The binder, a nanobody, covered a mixed surface on a VRR-NUC domain-containing protein from the Terrabacteria group: an arginine-rich helix, a second helix with an exposed glutamate, a short strand and the surrounding loops. All structures and binding effects here were predicted by modelling, and none was measured.

Target sequence: MREKTIEQKLVQAVKAKSGIAPKFVSPGFSGVPDRLILLPDGKCGFVEVKVPGGKPRPLQESRIRLLRRLGFLVFVLDDEIQIPHILSEIGGDSGGV

Starting nanobody: QVQLQESGGGLVQAGGSLRLSCAKSGRTSSRYDMGWFRQAPGKEREFVAAISARGRSTNYADSVKGRFTILRDKGMNTAYLQMNSLEPEDTAVYYCAAIYIITSKGIEVDFWGQGTQVTVSS

Backbone model:
């Protein structure tokens, strides 16, 4: 339940910044992060949502490290307090609120 | 693989200042949050400060808030720790870290630097 609540809050916060947060589903390439965050001006990042204190599974870790190695922003979100910081890191100049 | 090299450590009197630097090399396109940890003799390594991959968010341990500032340069390959109002209790080996994840239960690090000694004399 808390993972879904945290994920719903992420989606709403992204919408409040005029973005979208589609589920990122890749059949045949499993372990990718749960959500792709798309903000205005071509800003993007990936978010893996977990229950509080939850960690990515080994395949998910491999995908997170791969995406970062390619130069993409990737976050693990297990507490809603992180959401403003994640969106600021992705979206930019104003630092959000 | 990312490699981290610290510099700027040394001996300083209480009340003084130091700036530590951490240069990231290797796969420089990799996007990591960067941090500083420290370990005093006989104690466990403890968190000091972290800065997000693009530098837009910072976190500090309570014991250093208001005295230490973490920064990173525009190229995002170098992180700095400005340490002001140093106290003898700040004496430790300071380690740069490329942070894998920050969760509610703690911080997991992918790569550590070799460490640089900071000694604060009274």
């Amino acid at each position: 339940m808390r993972e879904k609540t945290i994920e719903q809050k992420l989606v709403q916060a992204v919408k409040a910044k005029s973005g979208i947060a589609p589920k990122f589903v890749s059949p045949g390439f499993s372990g990718v992060p749960d959500r792709l965050i798309l903000l205005p001006d071509g800003k993007c990042g990936f978010v893996e949502v977990k229950v509080p204190g939850g960690k990515p599974r080994p395949l998910q870790e491999s995908r997170i490290r791969l995406l970062r190695r390619l130069g993409f922003l990737v976050f693990v979100l297990d507490d809603e307090i992180q959401i403003p910081h994640i969106l600021s890191e992705i979206g930019g100049d104003s630092g959000g609120v | 693989q990312v490699q981290l090299q610290e510099s700027g450590g040394g001996l300083v009197q209480a009340g003084g200042s130091l700036r530590l630097s951490c240069a990231k090399s290797g796969r420089t396109s990799s996007r990591y949050d960067m941090g500083w940890f420290r370990q005093a003799p006989g104690k466990e390594r403890e968190f000091v400060a972290a800065i997000s991959a693009r530098g837009r968010s910072t976190n500090y341990a309570d014991s250093v808030k208001g005295r230490f500032t973490i920064l990173r340069d525009k190229g995002m390959n170098t992180a700095y720790l400005q340490m002001n109002s140093l106290e003898p209790e700040d004496t430790a080996v300071y380690y740069c870290a490329a942070i894998y994840i920050i969760t509610s239960k703690g911080i997991e690090v992918d790569f550590w630097g070799q460490g640089t000694q900071v000694t604060v004399s009274s």

Numbering runs sequentially along each chain and follows no antibody scheme. At the start, the binder's CDR1 lay against target R68, R69 and the G71 to L73 loop, while CDR2 gathered around target E89. CDR3 stretched from the helix bearing target E61, I64 and R65 across to target V76, D78 and K55. Every substitution was made in the binder, on the running best.

When R54K, R56H and Y100E were introduced in round 1, the predicted verdict for binding was severe impairment. In the starting design, binder R54 and R56 had both gripped target E89 from CDR2, and Y100 in CDR3 had rested on target E61, I64 and R65. The variant could not be placed reliably. A glutamate near target E61 may have been repelled, but the three changes could not be separated.

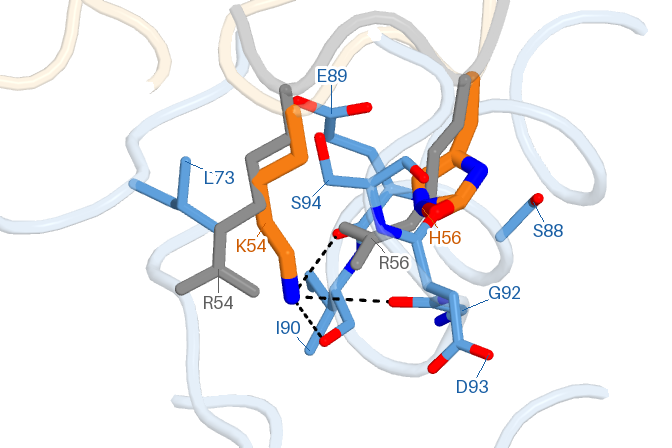
R56H and R54K near target L73, E89, I90 and G92, with old side chains in gray, new ones in orange and target residues in blue. These views use one predicted model apiece and draw its polar contacts as dashes; a bond that most other predictions lack is treated as absent in the text.

By the model's reckoning, the R54P variant of round 2 was a weaker binder than the running best. The arginine had lain against target L73 and E89, hydrogen bonding to E89 through its own backbone and to the backbone of target I90. Proline has neither that reach nor a backbone NH, and it restricts loop shape, which may explain why no dependable pose emerged.

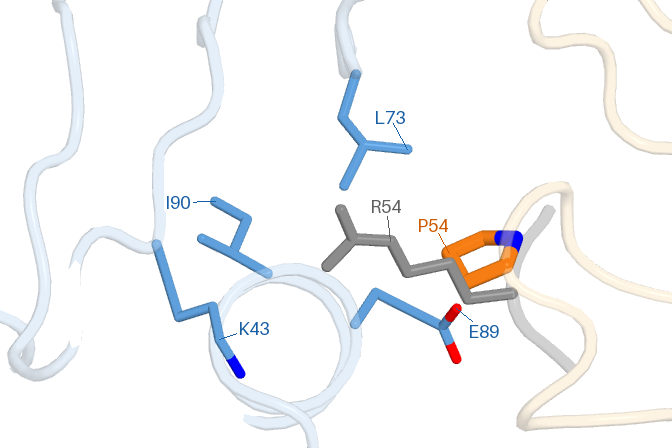
R54P beside target L73, E89 and I90.

In simulations of the complex, the R31S variant of round 3 was predicted to bind about as favorably as the running best. This CDR1 arginine had made hydrogen bonds to the backbone of target R68 and G71 and covered target G71, F72 and L73. Serine kept only the packing on G71, so the long side chain apparently contributed less than its contacts suggested. The starting design remained the running best.

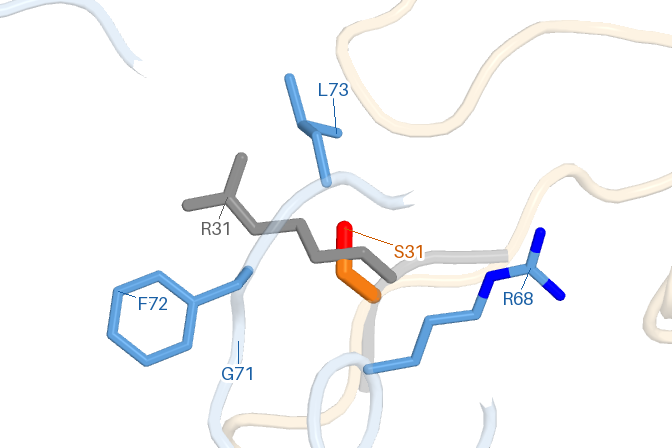
R31S with target R68, G71, F72 and L73.

With S30W, I101L and D110W in round 4, the forecast for binding was improvement. In CDR1, binder S30 had only grazed the target, whereas W30 lay on target R65 and R69. In CDR3, L101 kept the contact with target V76 and added target P56. W110 exchanged the aspartate's salt bridge with target R65 for packing on target I64, R65 and R68 and a hydrogen bond to target E61.

Tryptophan rings can stack against arginines and cover their aliphatic stems, a plausible fit for this helix. Binder R27 also lost its like-charge approach to target R69. No single substitution could be credited, and all three were carried forward.

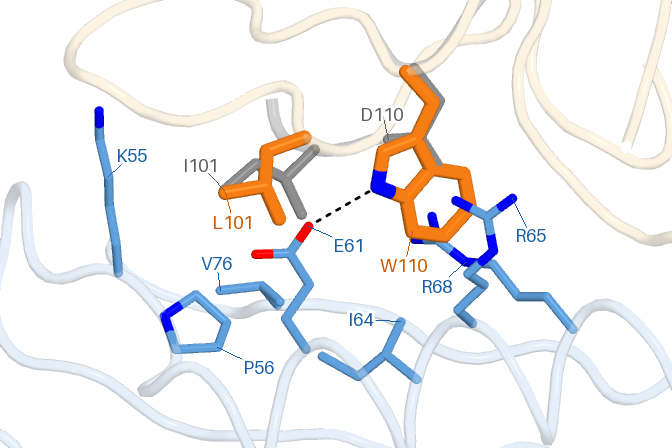
D110W and I101L among target P56, E61, I64, R65, R68 and V76.

The model judged E108L, in round 5, a far weaker binder than the running best. The CDR3 glutamate had packed on target K55 and formed a salt bridge with it. Leucine cannot pair with that charge, and the variant had no trustworthy pose. Since this was the only change, the ion pair looked like an important anchor.

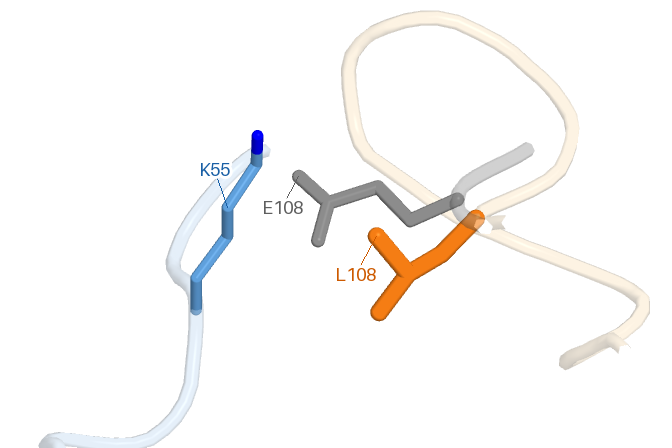
E108L beside target K55, with the variant laid onto the earlier design's pose.

In the modelled complex, the S52I variant of round 6 was expected to bind less favorably than the running best. The CDR2 serine had hydrogen bonded to target E89, which isoleucine could only press against. Binder A53 also lost its backbone bond to E89, although binder S57 gained one. The likely cost was replacing a hydroxyl partner of the carboxylate with a bulkier, nonpolar group.

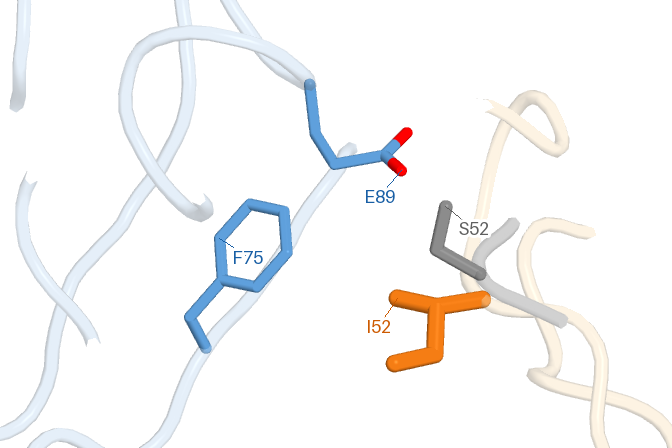
S52I with target F75 and E89.

Once I99T and S104Q were introduced in round 7, the computed verdict was heavy impairment. Both sat in CDR3, where I99 had just brushed target R68 and S104 had bonded to target D78 through both backbone and side chain. The model found no convincing placement. Glutamine may have been too long to reproduce the serine's close fit, though I99T could also have contributed.

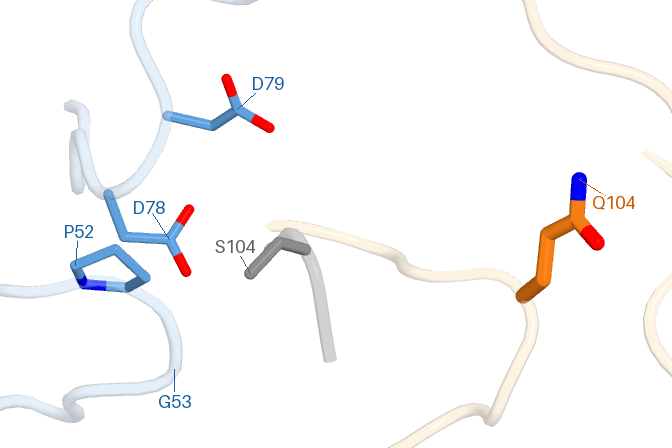
S104Q near target G53, D78 and D79, with the variant laid onto the earlier design's pose.

By the model's estimate, round 8's combination of Y32L, L101I and S104L was a much weaker binder than the running best. Binder Y32 in CDR1 had made no lasting target contact, and L101I restored the starting residue next to target V76. S104L removed the hydroxyl that had bonded to target D78. With the pose uncertain and three changes made, that loss was a suspect rather than an established cause.

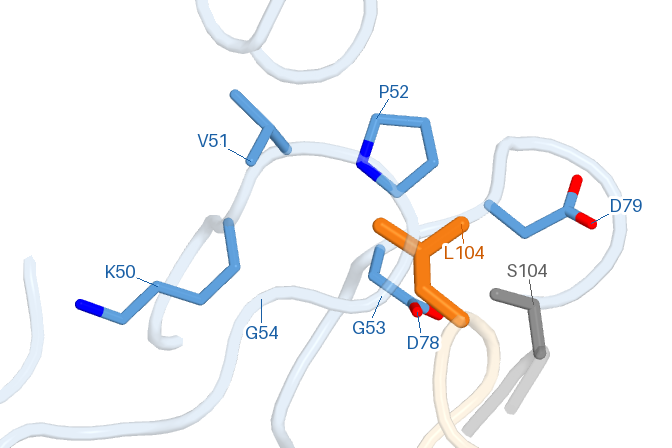
S104L near target G53, G54 and D78, with the variant laid onto the earlier design's pose.

In simulations with the target, the Y100L and L101F variant of round 9 was predicted to bind more favorably than the running best. Binder Y100 had by then been lying on target P56, E61 and I64. Leucine settled on target E61 and R65 and kept the backbone hydrogen bond to target R68. F101 retained target P56 and V76 while extending to target K55 and E61, and binder I99 gained a backbone bond to target R68.

Moving the aromatic ring one position along CDR3 may have filled the nonpolar patch between helix and strand more snugly. The two substitutions were carried forward as a pair.

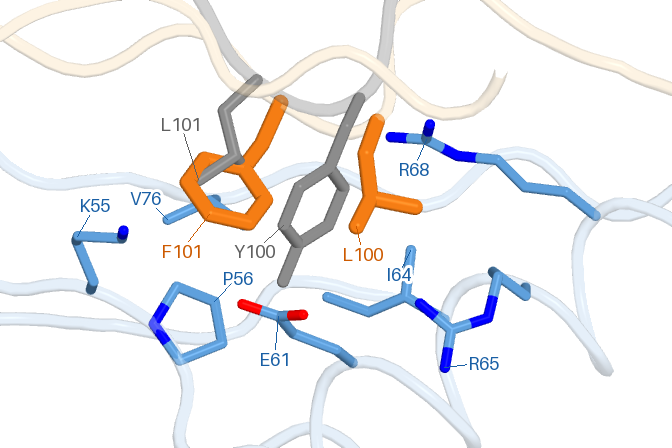
Y100L and L101F among target K55, P56, E61, R65, R68 and V76.

When S29L and G55S were made in round 10, the predicted result was a large impairment. In CDR1, binder S29 had skimmed target R68, R69 and G71, and leucine made no stable contact. In CDR2, binder G55 had hardly met target E89, while serine hydrogen bonded to it. Binder R31 lost its packing on target L73, and binder A53 its bond to E89. These mixed changes did not explain so large a drop, though replacing glycine may have strained the loop.

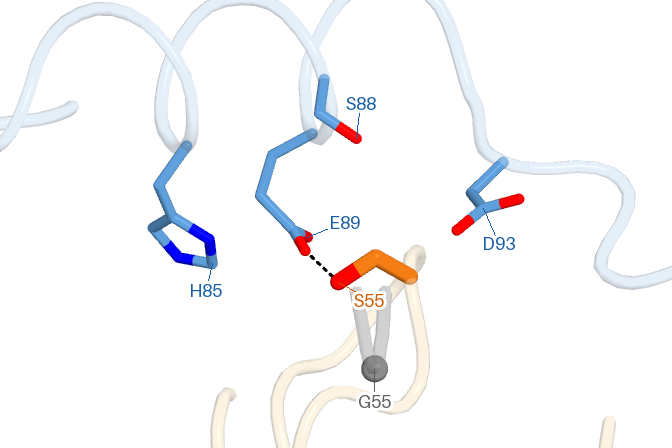
G55S near target H85, S88, E89 and D93.

As the model reckoned it, the R56H variant of round 11 was about as good a binder as the running best. Histidine gave up the arginine's salt bridge with target D93, but kept the backbone bond to target E89 and lay against target S88, E89, G92 and D93. The salt bridge therefore seemed replaceable, and R56H became a less likely cause of the round 1 result. Arginine was retained.

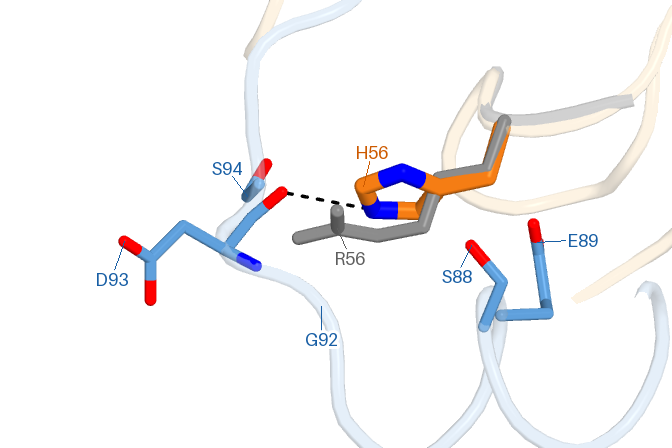
R56H with target S88, E89, G92 and D93.

In simulations, the R54A, L100Y and F101G variant of round 12 was predicted to bind far less favorably than the running best. Alanine removed the side chain that had reached target L73 and I90, and glycine removed the ring that had covered target P56 and V76. Tyrosine, the starting residue, replaced leucine beside target E61 and R65. No reliable pose remained, plausibly because packing was stripped from CDR2 and CDR3 at once.

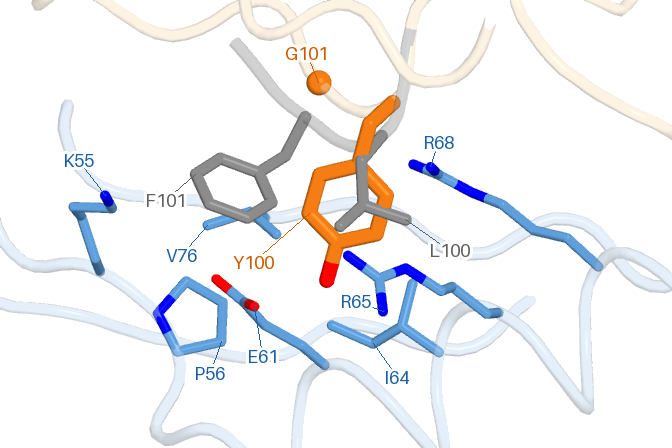
L100Y and F101G among target P56, E61, I64, R65 and V76.

With S57D, I99S and S104G in round 13, the expected verdict was again severe impairment. Binder S57 in CDR2 had hydrogen bonded to target H85, I99 to target R68 through its own backbone, and S104 to target D78 and the backbone of target G53. The variant's position was unresolved. An aspartate near target E89 and a lost hydroxyl near D78 were both possible liabilities.

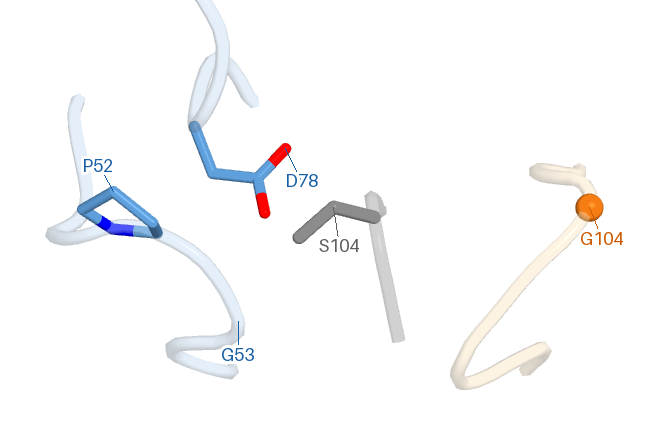
S104G near target P52, G53 and D78, with the variant laid onto the earlier design's pose.

The model rated G106N, in round 14, a stronger binder than the running best. The CDR3 glycine had made no consistent contact, and asparagine only lightly touched target G53 and K55. Elsewhere, binder L100 gained packing on target I64 and binder T103 on target V76, while binder I99 lost its bond to target R68 and binder S104 its bond to target G53. Direct contacts did not account for the gain, which may have come from a change in loop shape. G106N was carried forward.

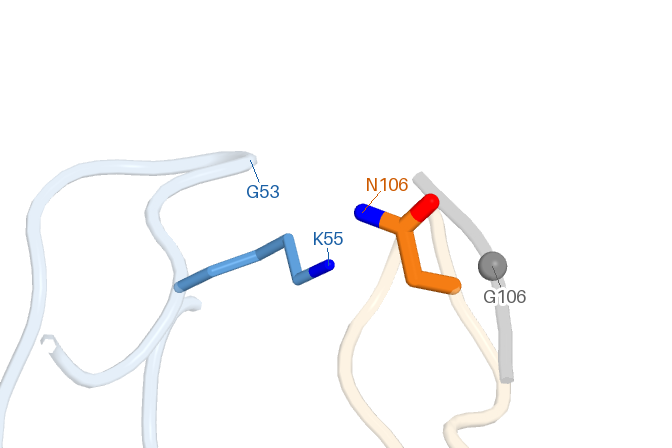
G106N beside target G53 and K55.

In the simulated complex, the S52T and T103S variant of round 15 was expected to bind about as favorably as the running best. Threonine at binder position 52 kept the hydrogen bond to target E89 and added packing. Set against S52I, this suggested that the hydroxyl mattered and a little branching was tolerable. In CDR3, serine loosened the packing that T103 had made on target V76 and D78. The effects may have offset each other, and neither substitution was kept.

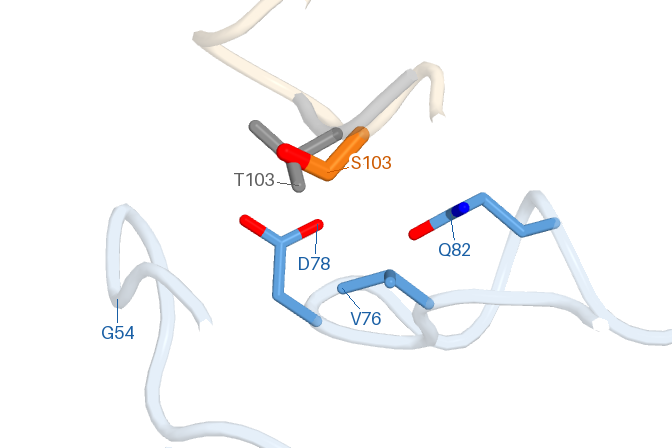
T103S near target G54, V76, D78 and Q82.

When S104G was introduced alone in round 16, the predicted verdict was impairment. Glycine preserved the backbone bond to target D78 but lost the side-chain bond, and a new bond from binder T103 to D78 evidently did not compensate. This supported a role for the serine hydroxyl, although the drop was smaller than in round 13, where the accompanying substitutions probably added to it.

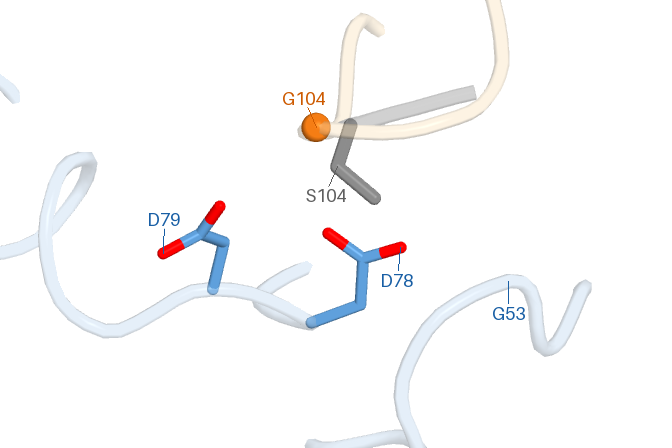
S104G with target G53, D78 and D79.

The best design overall was that of round 14, which differed from the start by S30W, Y100L, I101F, G106N and D110W. It was predicted to bind far better than the starting nanobody, and its interface was modelled with confidence.

Final nanobody: QVQLQESGGGLVQAGGSLRLSCAKSGRTSWRYDMGWFRQAPGKEREFVAAISARGRSTNYADSVKGRFTILRDKGMNTAYLQMNSLEPEDTAVYYCAAILFITSKNIEVWFWGQGTQVTVSS

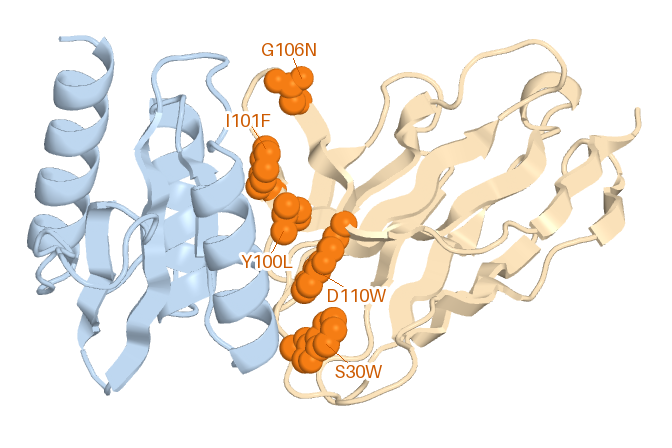
The whole final complex, with the target in pale blue, the binder in pale orange and the side chains that differ from the start as orange spheres.

Taken together, the predictions favored broad nonpolar packing held in place by specific polar partners. Binder W30 and W110 covered the target's R65, R68 and R69, while binder L100 and F101 filled the area around target P56, I64 and V76, though these residues were supported only in combination. Single substitutions argued for an acidic side chain at binder 108 facing target K55, and for small hydroxyl side chains at binder 104 facing target D78 and binder 52 facing target E89. Asparagine was preferred to glycine at binder 106. Arginine was the safest choice at binder 54, beside target L73 and E89, whereas binder 31 tolerated serine and binder 56 histidine.

The predictions argued against nonpolar replacements for those polar anchors, proline at binder 54 and glycine at binder 104. Less certainly, they also disfavored longer side chains at binder 104, glutamate at binder 100, glycine at binder 101, and S29L paired with G55S.